The target is a bactofilin family protein from Massilicoli timonensis: MDSMMNETANNKTIIARKCKIVGEISANDDLLVYGEVKGNVNCVNDMVVGGSVEGDVEARELRVHGKAENNGKAGAIYGQVAVANCIVNGKIEGDCHIEGDMIVGSTADLIGEINAGSIEIQKGAALKGSLNINNQG

The starting design is a minibinder of 91 residues: GLTIEVEPREEDGYDVYEITIEDDDGNVILKGPFHKGDDNKPIIRDLTVERIVLKAVKDENDDWALKVTLYDKNDKSETVILEDESVKKYL

The site lies between target residues G117 and N135. One strand, S118 to Q122, leads through a loop at K123, G124 and A125 into further strand segments that end at I133. Hydrophobic side chains (I119, I121, L127, L131, I133) are interspersed with polar and charged ones. Throughout, residues numbered above 100 belong to the target and the rest to the binder.

All structures and binding outcomes here are computed, and none has been measured. Each variant is made from, and compared with, the best design so far, called the baseline. The first baseline is the starting design, which cannot be placed reliably on the target.

## Variant 1: Y17L/L47P/L54M

The predicted grip of the Y17L/L47P/L54M variant on the target tightens greatly. A defined complex emerges. M54, in binder strand 3, pairs its backbone with target I119 and rests its flexible, nonpolar side chain against I119 and L131. L17, in strand 2, lies against target K123, which the loop residue P47 just grazes. No single replacement can take the credit, and all three enter the baseline.

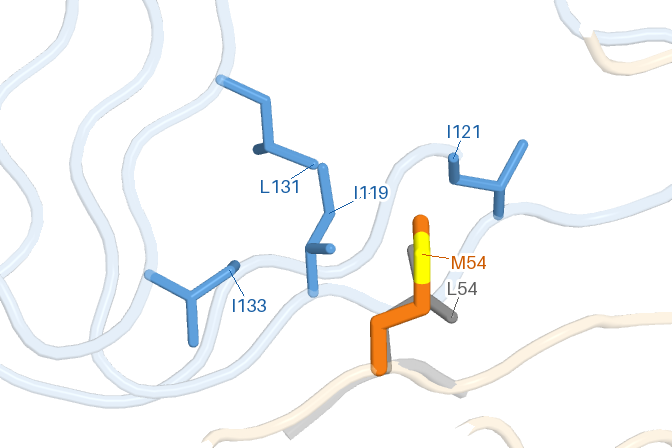
L54M beside target I119, I121, L131 and I133, with the old side chain gray, the new one orange and target residues blue. These views use one predicted model apiece and draw its polar contacts as dashes; the text follows the consensus of the predictions, so the two can differ.

## Variant 2: I4L/E7D/V49E

For the I4L/E7D/V49E variant, the predicted affinity declines sharply, and no reliable complex remains. In the baseline, I4 of strand 1 pairs with the backbone of target G129 and nestles against L127, S130 and L131, while E7 and V49 are peripheral. Leucine's different branching may fit poorly at position 4, though the other replacements could be responsible.

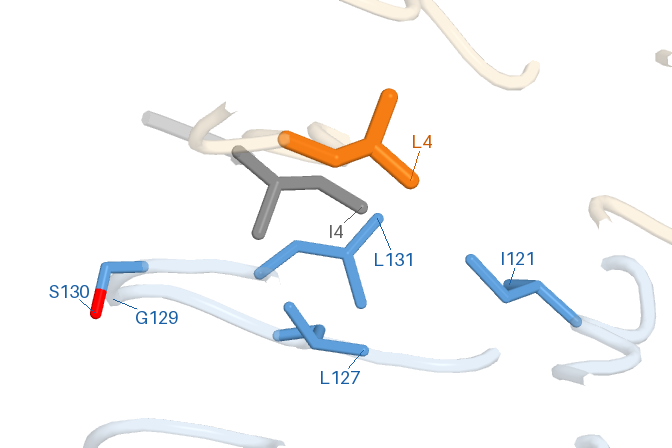
I4L, laid onto the earlier design's pose, near target L127, G129, S130 and L131.

## Variant 3: P8E/V53I/A56L

The P8E/V53I/A56L variant, modelled with the target, is seemingly a much weaker binder. It has no dependable placement. Previously, P8 met target G124 and A126, V53 lay against E120, and A56 skimmed G117, I133 and N134. Each new side chain is larger, so crowding is a possible cause.

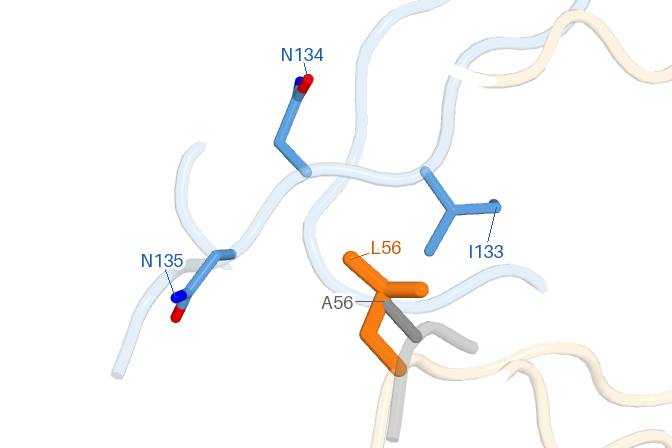
A56L beside target I133, N134 and N135.

## Variant 4: L2I/P8D/R51K

The L2I/P8D/R51K variant's predicted grip is far looser than the baseline's. In strand 3, K51 still lies against target E120 and Q122 but lacks arginine's salt bridge to E120, so keeping the charge does not keep the interaction. Strand 1 also loosens: I2 lacks the backbone bond to L131, I4 loses its bond to G129, and D8 only brushes A125.

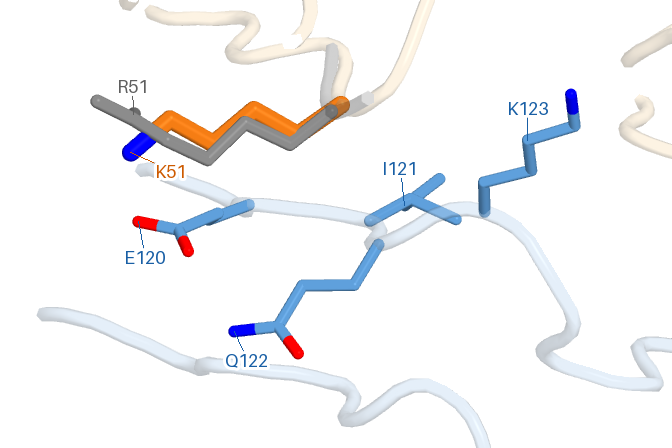
R51K beside target E120, I121, Q122 and K123.

## Variant 5: L2M/V53R/L91F

The computed grip of the L2M/V53R/L91F variant loosens greatly. R53 gains a salt bridge to target E120, and the terminal F91 gains a backbone hydrogen bond to N135. However, M2 no longer pairs with L131, and I4 loses its hold on L127, G129 and S130. The new contacts apparently cannot make up for those lost along strand 1.

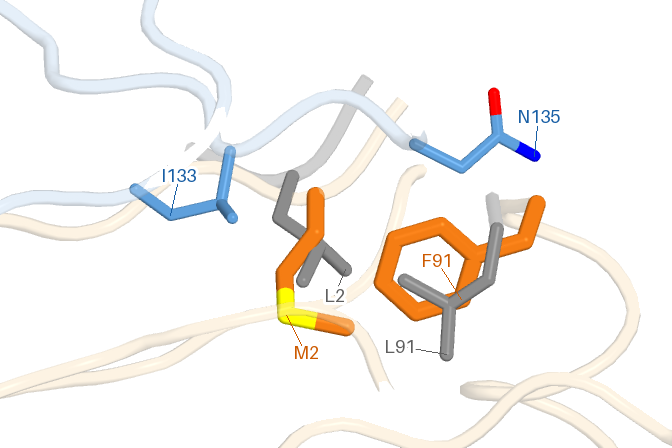
L2M and L91F near target I133 and N135, with the old binder laid onto the new pose.

## Variant 6: P8V/M54L/K55E

For the P8V/M54L/K55E variant, the expected affinity falls steeply, leaving no trustworthy complex. All three positions had contacted the target: P8 at G124 and A126, M54 at I119 and L131, and K55 at S118. Restoring the starting leucine at 54 may contribute, but its effect cannot be separated from the lost proline or the reversed charge.

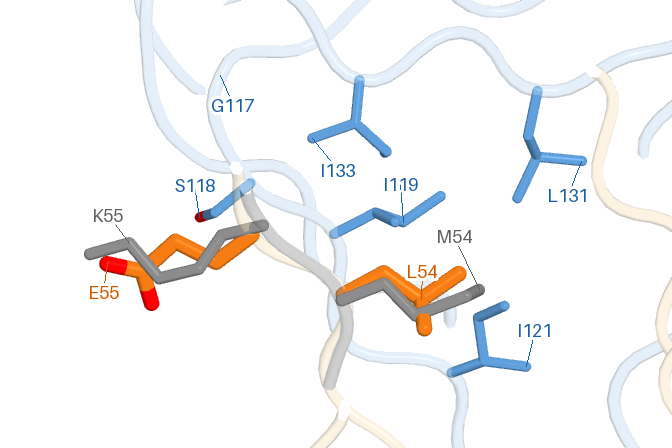
M54L and K55E near target S118, I119, I121 and L131.

## Variant 7: E7P/I19M/M54E

Modelled in complex, the E7P/I19M/M54E variant appears to be a weaker binder. Positions 7 and 19 remain marginal contacts. E54 keeps its backbone bond and packing with target I119 but gives up L131, plausibly because a carboxylate suits that nonpolar neighbour poorly. Elsewhere, I4 loses L127, and R9 takes over from P8 against G124.

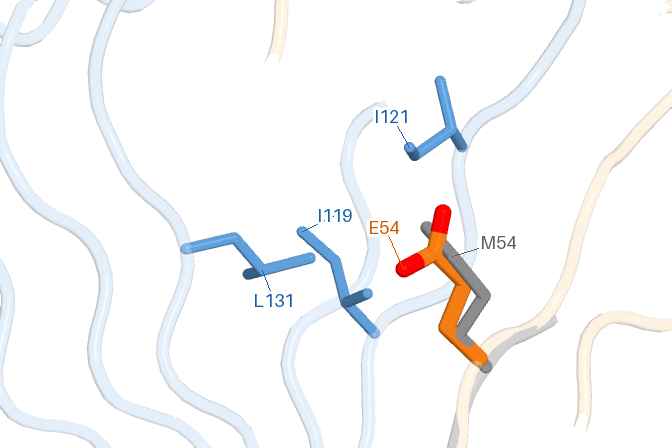
M54E beside target I119, I121 and L131.

## Variant 8: V16A/R51N/K55G

The V16A/R51N/K55G variant's modelled grip is much looser than the baseline's. Neutral N51 offers target E120 a hydrogen bond in place of a salt bridge, G55 has no side chain to lay against S118, and A16 loses a faint contact with K123. Glycine may also destabilize strand 3. A new backbone bond from L91 to N135 does not compensate.

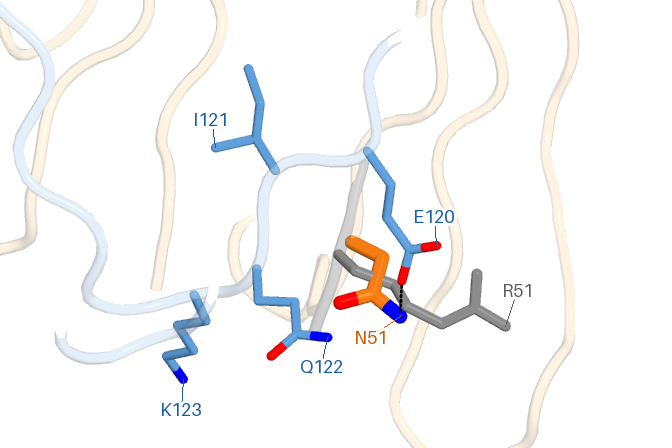
R51N beside target E120, I121, Q122 and K123.

## Variant 9: L2M/V6K/L66R

The predicted grip of the L2M/V6K/L66R variant loosens drastically, and the binder shifts. V6 had paired with the backbone of target L127 and nestled against I121 and L127, a hydrophobic setting that probably disfavors long, charged lysine. Neither K6 nor M2 keeps a lasting contact, and I4 loses its pairing too. R66, in strand 4, still meets I133.

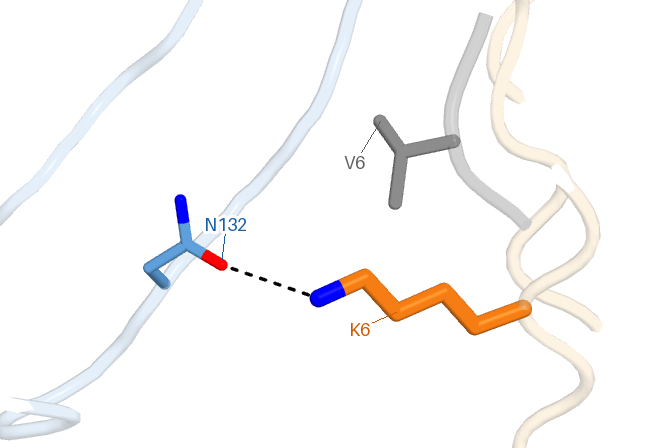
V6K and target N132, with the old binder laid onto the new pose.

## Variant 10: V6L/V16F/L66F

For the V6L/V16F/L66F variant, the computed affinity drops sharply. The binder again shifts: L6 only grazes target L131, and L2 and I4 lose their backbone bonds. F66 stays against I133, while F16 makes no persistent contact. Since leucine is nonpolar, position 6 may need valine's compact, strand-favoring shape as well as its hydrophobicity.

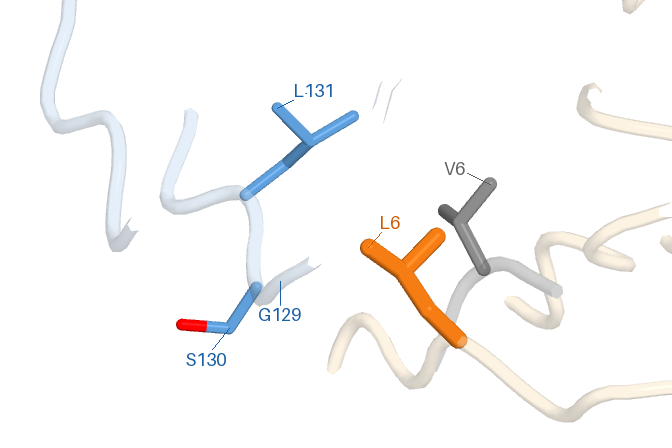
V6L and target G129, S130 and L131, with the old binder laid onto the new pose.

## Variant 11: E7M/P8T/I21L

The E7M/P8T/I21L variant, modelled in complex with the target, is seemingly a stronger binder. Where P8 simply rested on target G124 and A126, T8 hydrogen bonds to the backbone of G124. Threonine's small, hydroxyl-bearing side chain plausibly suits this loop. M7 and L21 only brush A125 and L131, respectively, and E50 replaces D15 in packing against K123. The individual contributions are unresolved, and all three replacements join the baseline.

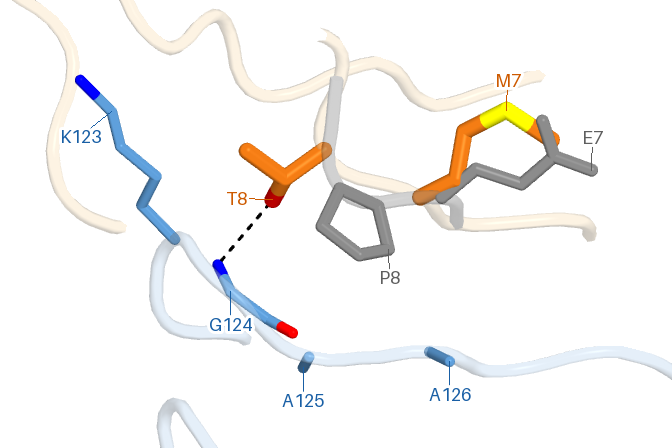
P8T and E7M beside target K123, G124, A125 and A126.

## Variant 12: L2N/L66E/L91I

The L2N/L66E/L91I variant's expected grip is far looser than the new baseline's. N2 preserves the backbone bond to target L131, but E66 scarcely reaches I133, and I91 loses the light contacts of L91. Although M54 now meets I133, losing leucine's packing there may be costly. The polar replacements might also unsettle the binder's own fold.

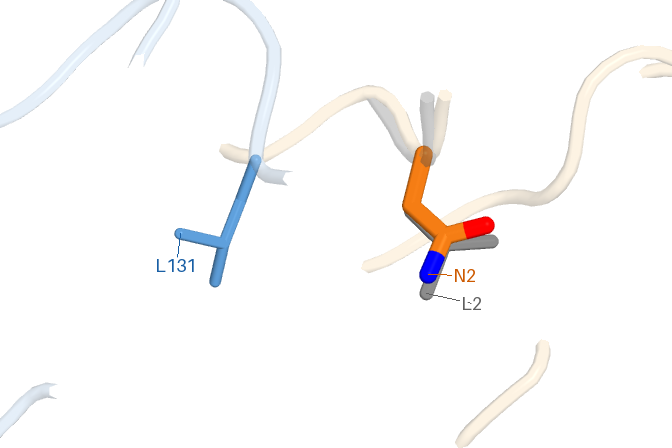
L2N beside target L131.

## Variant 13: T3D/I4M/V53T

The predicted grip of the T3D/I4M/V53T variant neither tightens nor loosens appreciably. M4 gives up target S130 but retains L127, L131 and the backbone bond to G129. D3 remains peripheral, and T53, shaped much like valine, still lies against E120. E5 gains a salt bridge to K128 and M54 packs against L131, without net benefit. The baseline is unchanged.

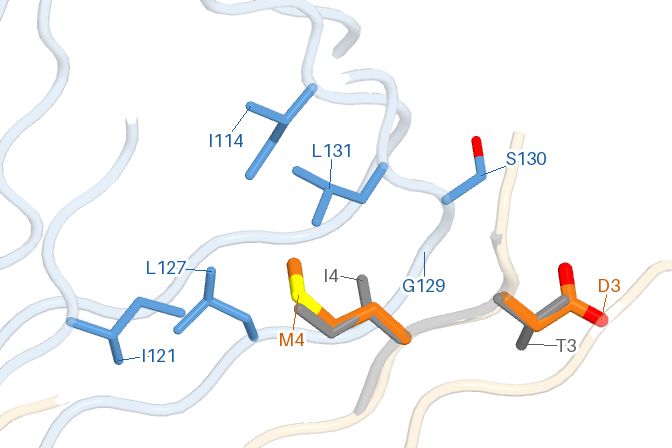
I4M and T3D near target L127, G129, S130 and L131.

## Variant 14: I4M/F34Y/T79S

For the I4M/F34Y/T79S variant, the computed affinity holds about steady. M4 makes the same contacts as in variant 13, and positions 34 and 79 have no lasting contact before or after. Methionine thus seems an acceptable alternative at position 4, perhaps because its flexible chain adapts to target L127 and L131. These replacements are not carried forward.

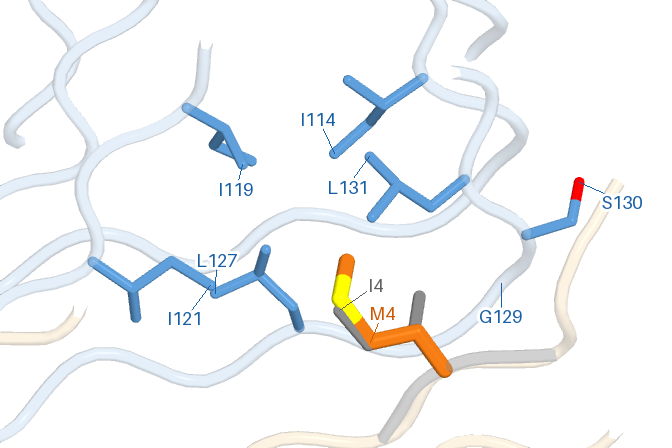
I4M near target I121, L127, G129 and L131.

## Variant 15: L17Q/P47A/L91N

In the modelled complex, the L17Q/P47A/L91N variant seems a weaker binder. Q17 stays against target K123 and adds hydrogen bonds to the backbone of G124 and A125. In exchange, the backbones at 15 and 47 lose their bonds to K123, T8 loses its bond to G124, and I4 leaves L127. N91 has no lasting contact. The new bonds may come at the expense of a better arrangement around the loop.

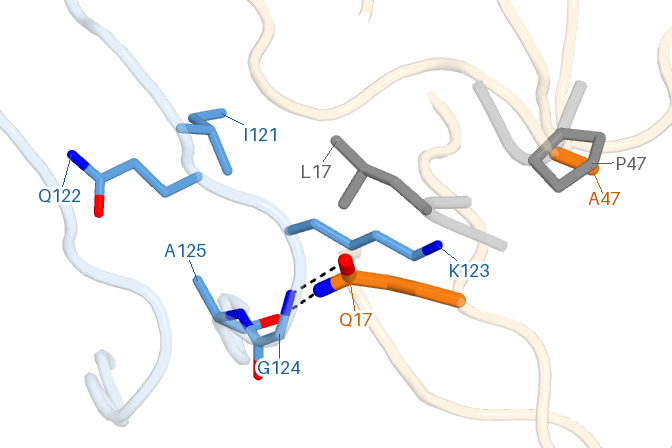
L17Q and P47A near target Q122, K123, G124 and A125.

## Variant 16: I4K/D15E/L66Y

The I4K/D15E/L66Y variant's predicted grip is much looser than the baseline's. E15 and Y66 maintain contact with target K123 and I133, respectively, but K4 loses isoleucine's packing and backbone pairing, merely skimming G129. L2 also loses its bond to L131, and E50 its packing against K123. A charge facing the hydrophobic L127 and L131 is the likeliest cause.

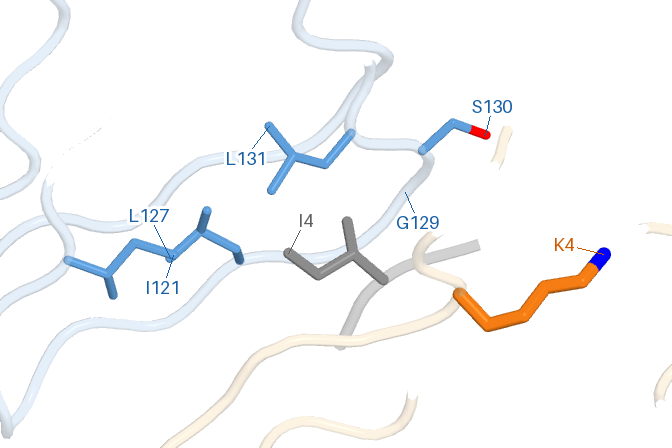
I4K near target L127, G129, S130 and L131.

## Variant 17: M7E/L17Y/M54L

The computed grip of the M7E/L17Y/M54L variant loosens greatly. Each replacement restores a starting residue, yet E7 remains marginal, L54 keeps its hold on target I119, and Y17 even adds hydrogen bonds to the backbone of Q122 and K123. Packing is lost between E50 and K123 and between L66 and I133, but the contacts do not fully explain so large a decline.

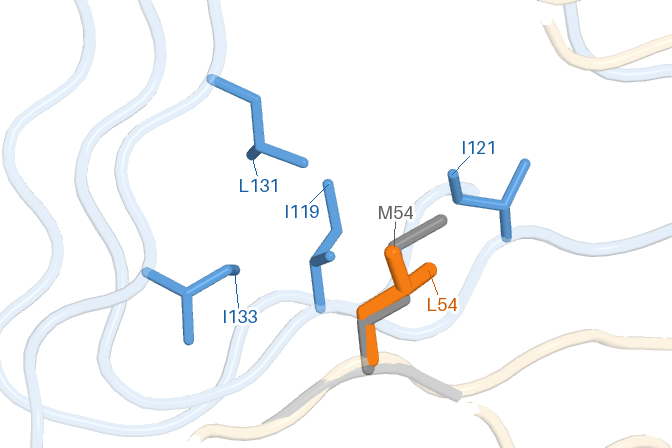
M54L beside target I119, I121, L131 and I133.

## The resulting design

The best design is variant 11, which carries E7M/P8T/Y17L/I21L/L47P/L54M. Its interface is modelled with confidence, and it is predicted to bind far better than the starting design.

Its sequence is: GLTIEVMTREEDGYDVLEITLEDDDGNVILKGPFHKGDDNKPIIRDPTVERIVMKAVKDENDDWALKVTLYDKNDKSETVILEDESVKKYL

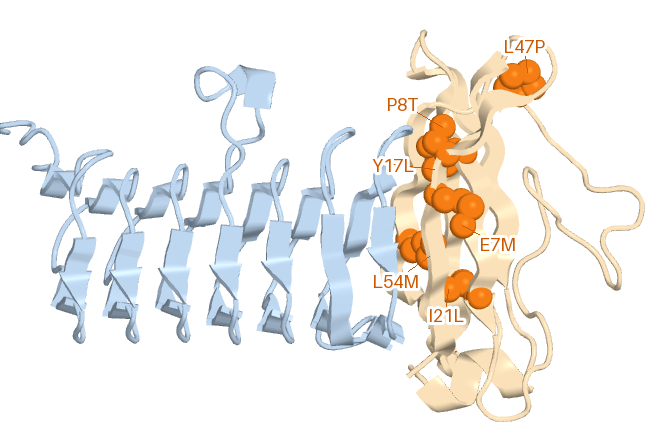
The whole final complex, with the target pale blue, the binder pale orange and side chains that differ from the start as orange spheres.

The predictions favor a binder that pairs backbone to backbone with both arms of the site. In strand 1, L2, I4 and V6 bond to target L131, G129 and L127. In strand 3, E50, I52 and M54 bond to target K123, I121 and I119. Nonpolar side chains accompany this pairing: leucine at 2, isoleucine or methionine at 4, compact valine at 6, methionine at 54, and leucine at 66 against target I133.

Around the target's loop, the favored design has salt bridges from R51 to E120 and from E50 to K123, a hydrogen bond from T8 to G124, and L17 and P47 beside K123. At the other end, K55 rests on target S118, while A56 and W64 meet N135.

Because the replacements come in groups, warnings about single positions are inferences. The predictions argue against charge at 4, 6, 54 or 66, acidic residues at 8, and giving up arginine at 51. Even conservative changes, such as leucine at 4, 6 or 54, appear only in much poorer designs. Above all, they disfavor gaining an isolated hydrogen bond or salt bridge at the cost of the strand pairing and the packing around it.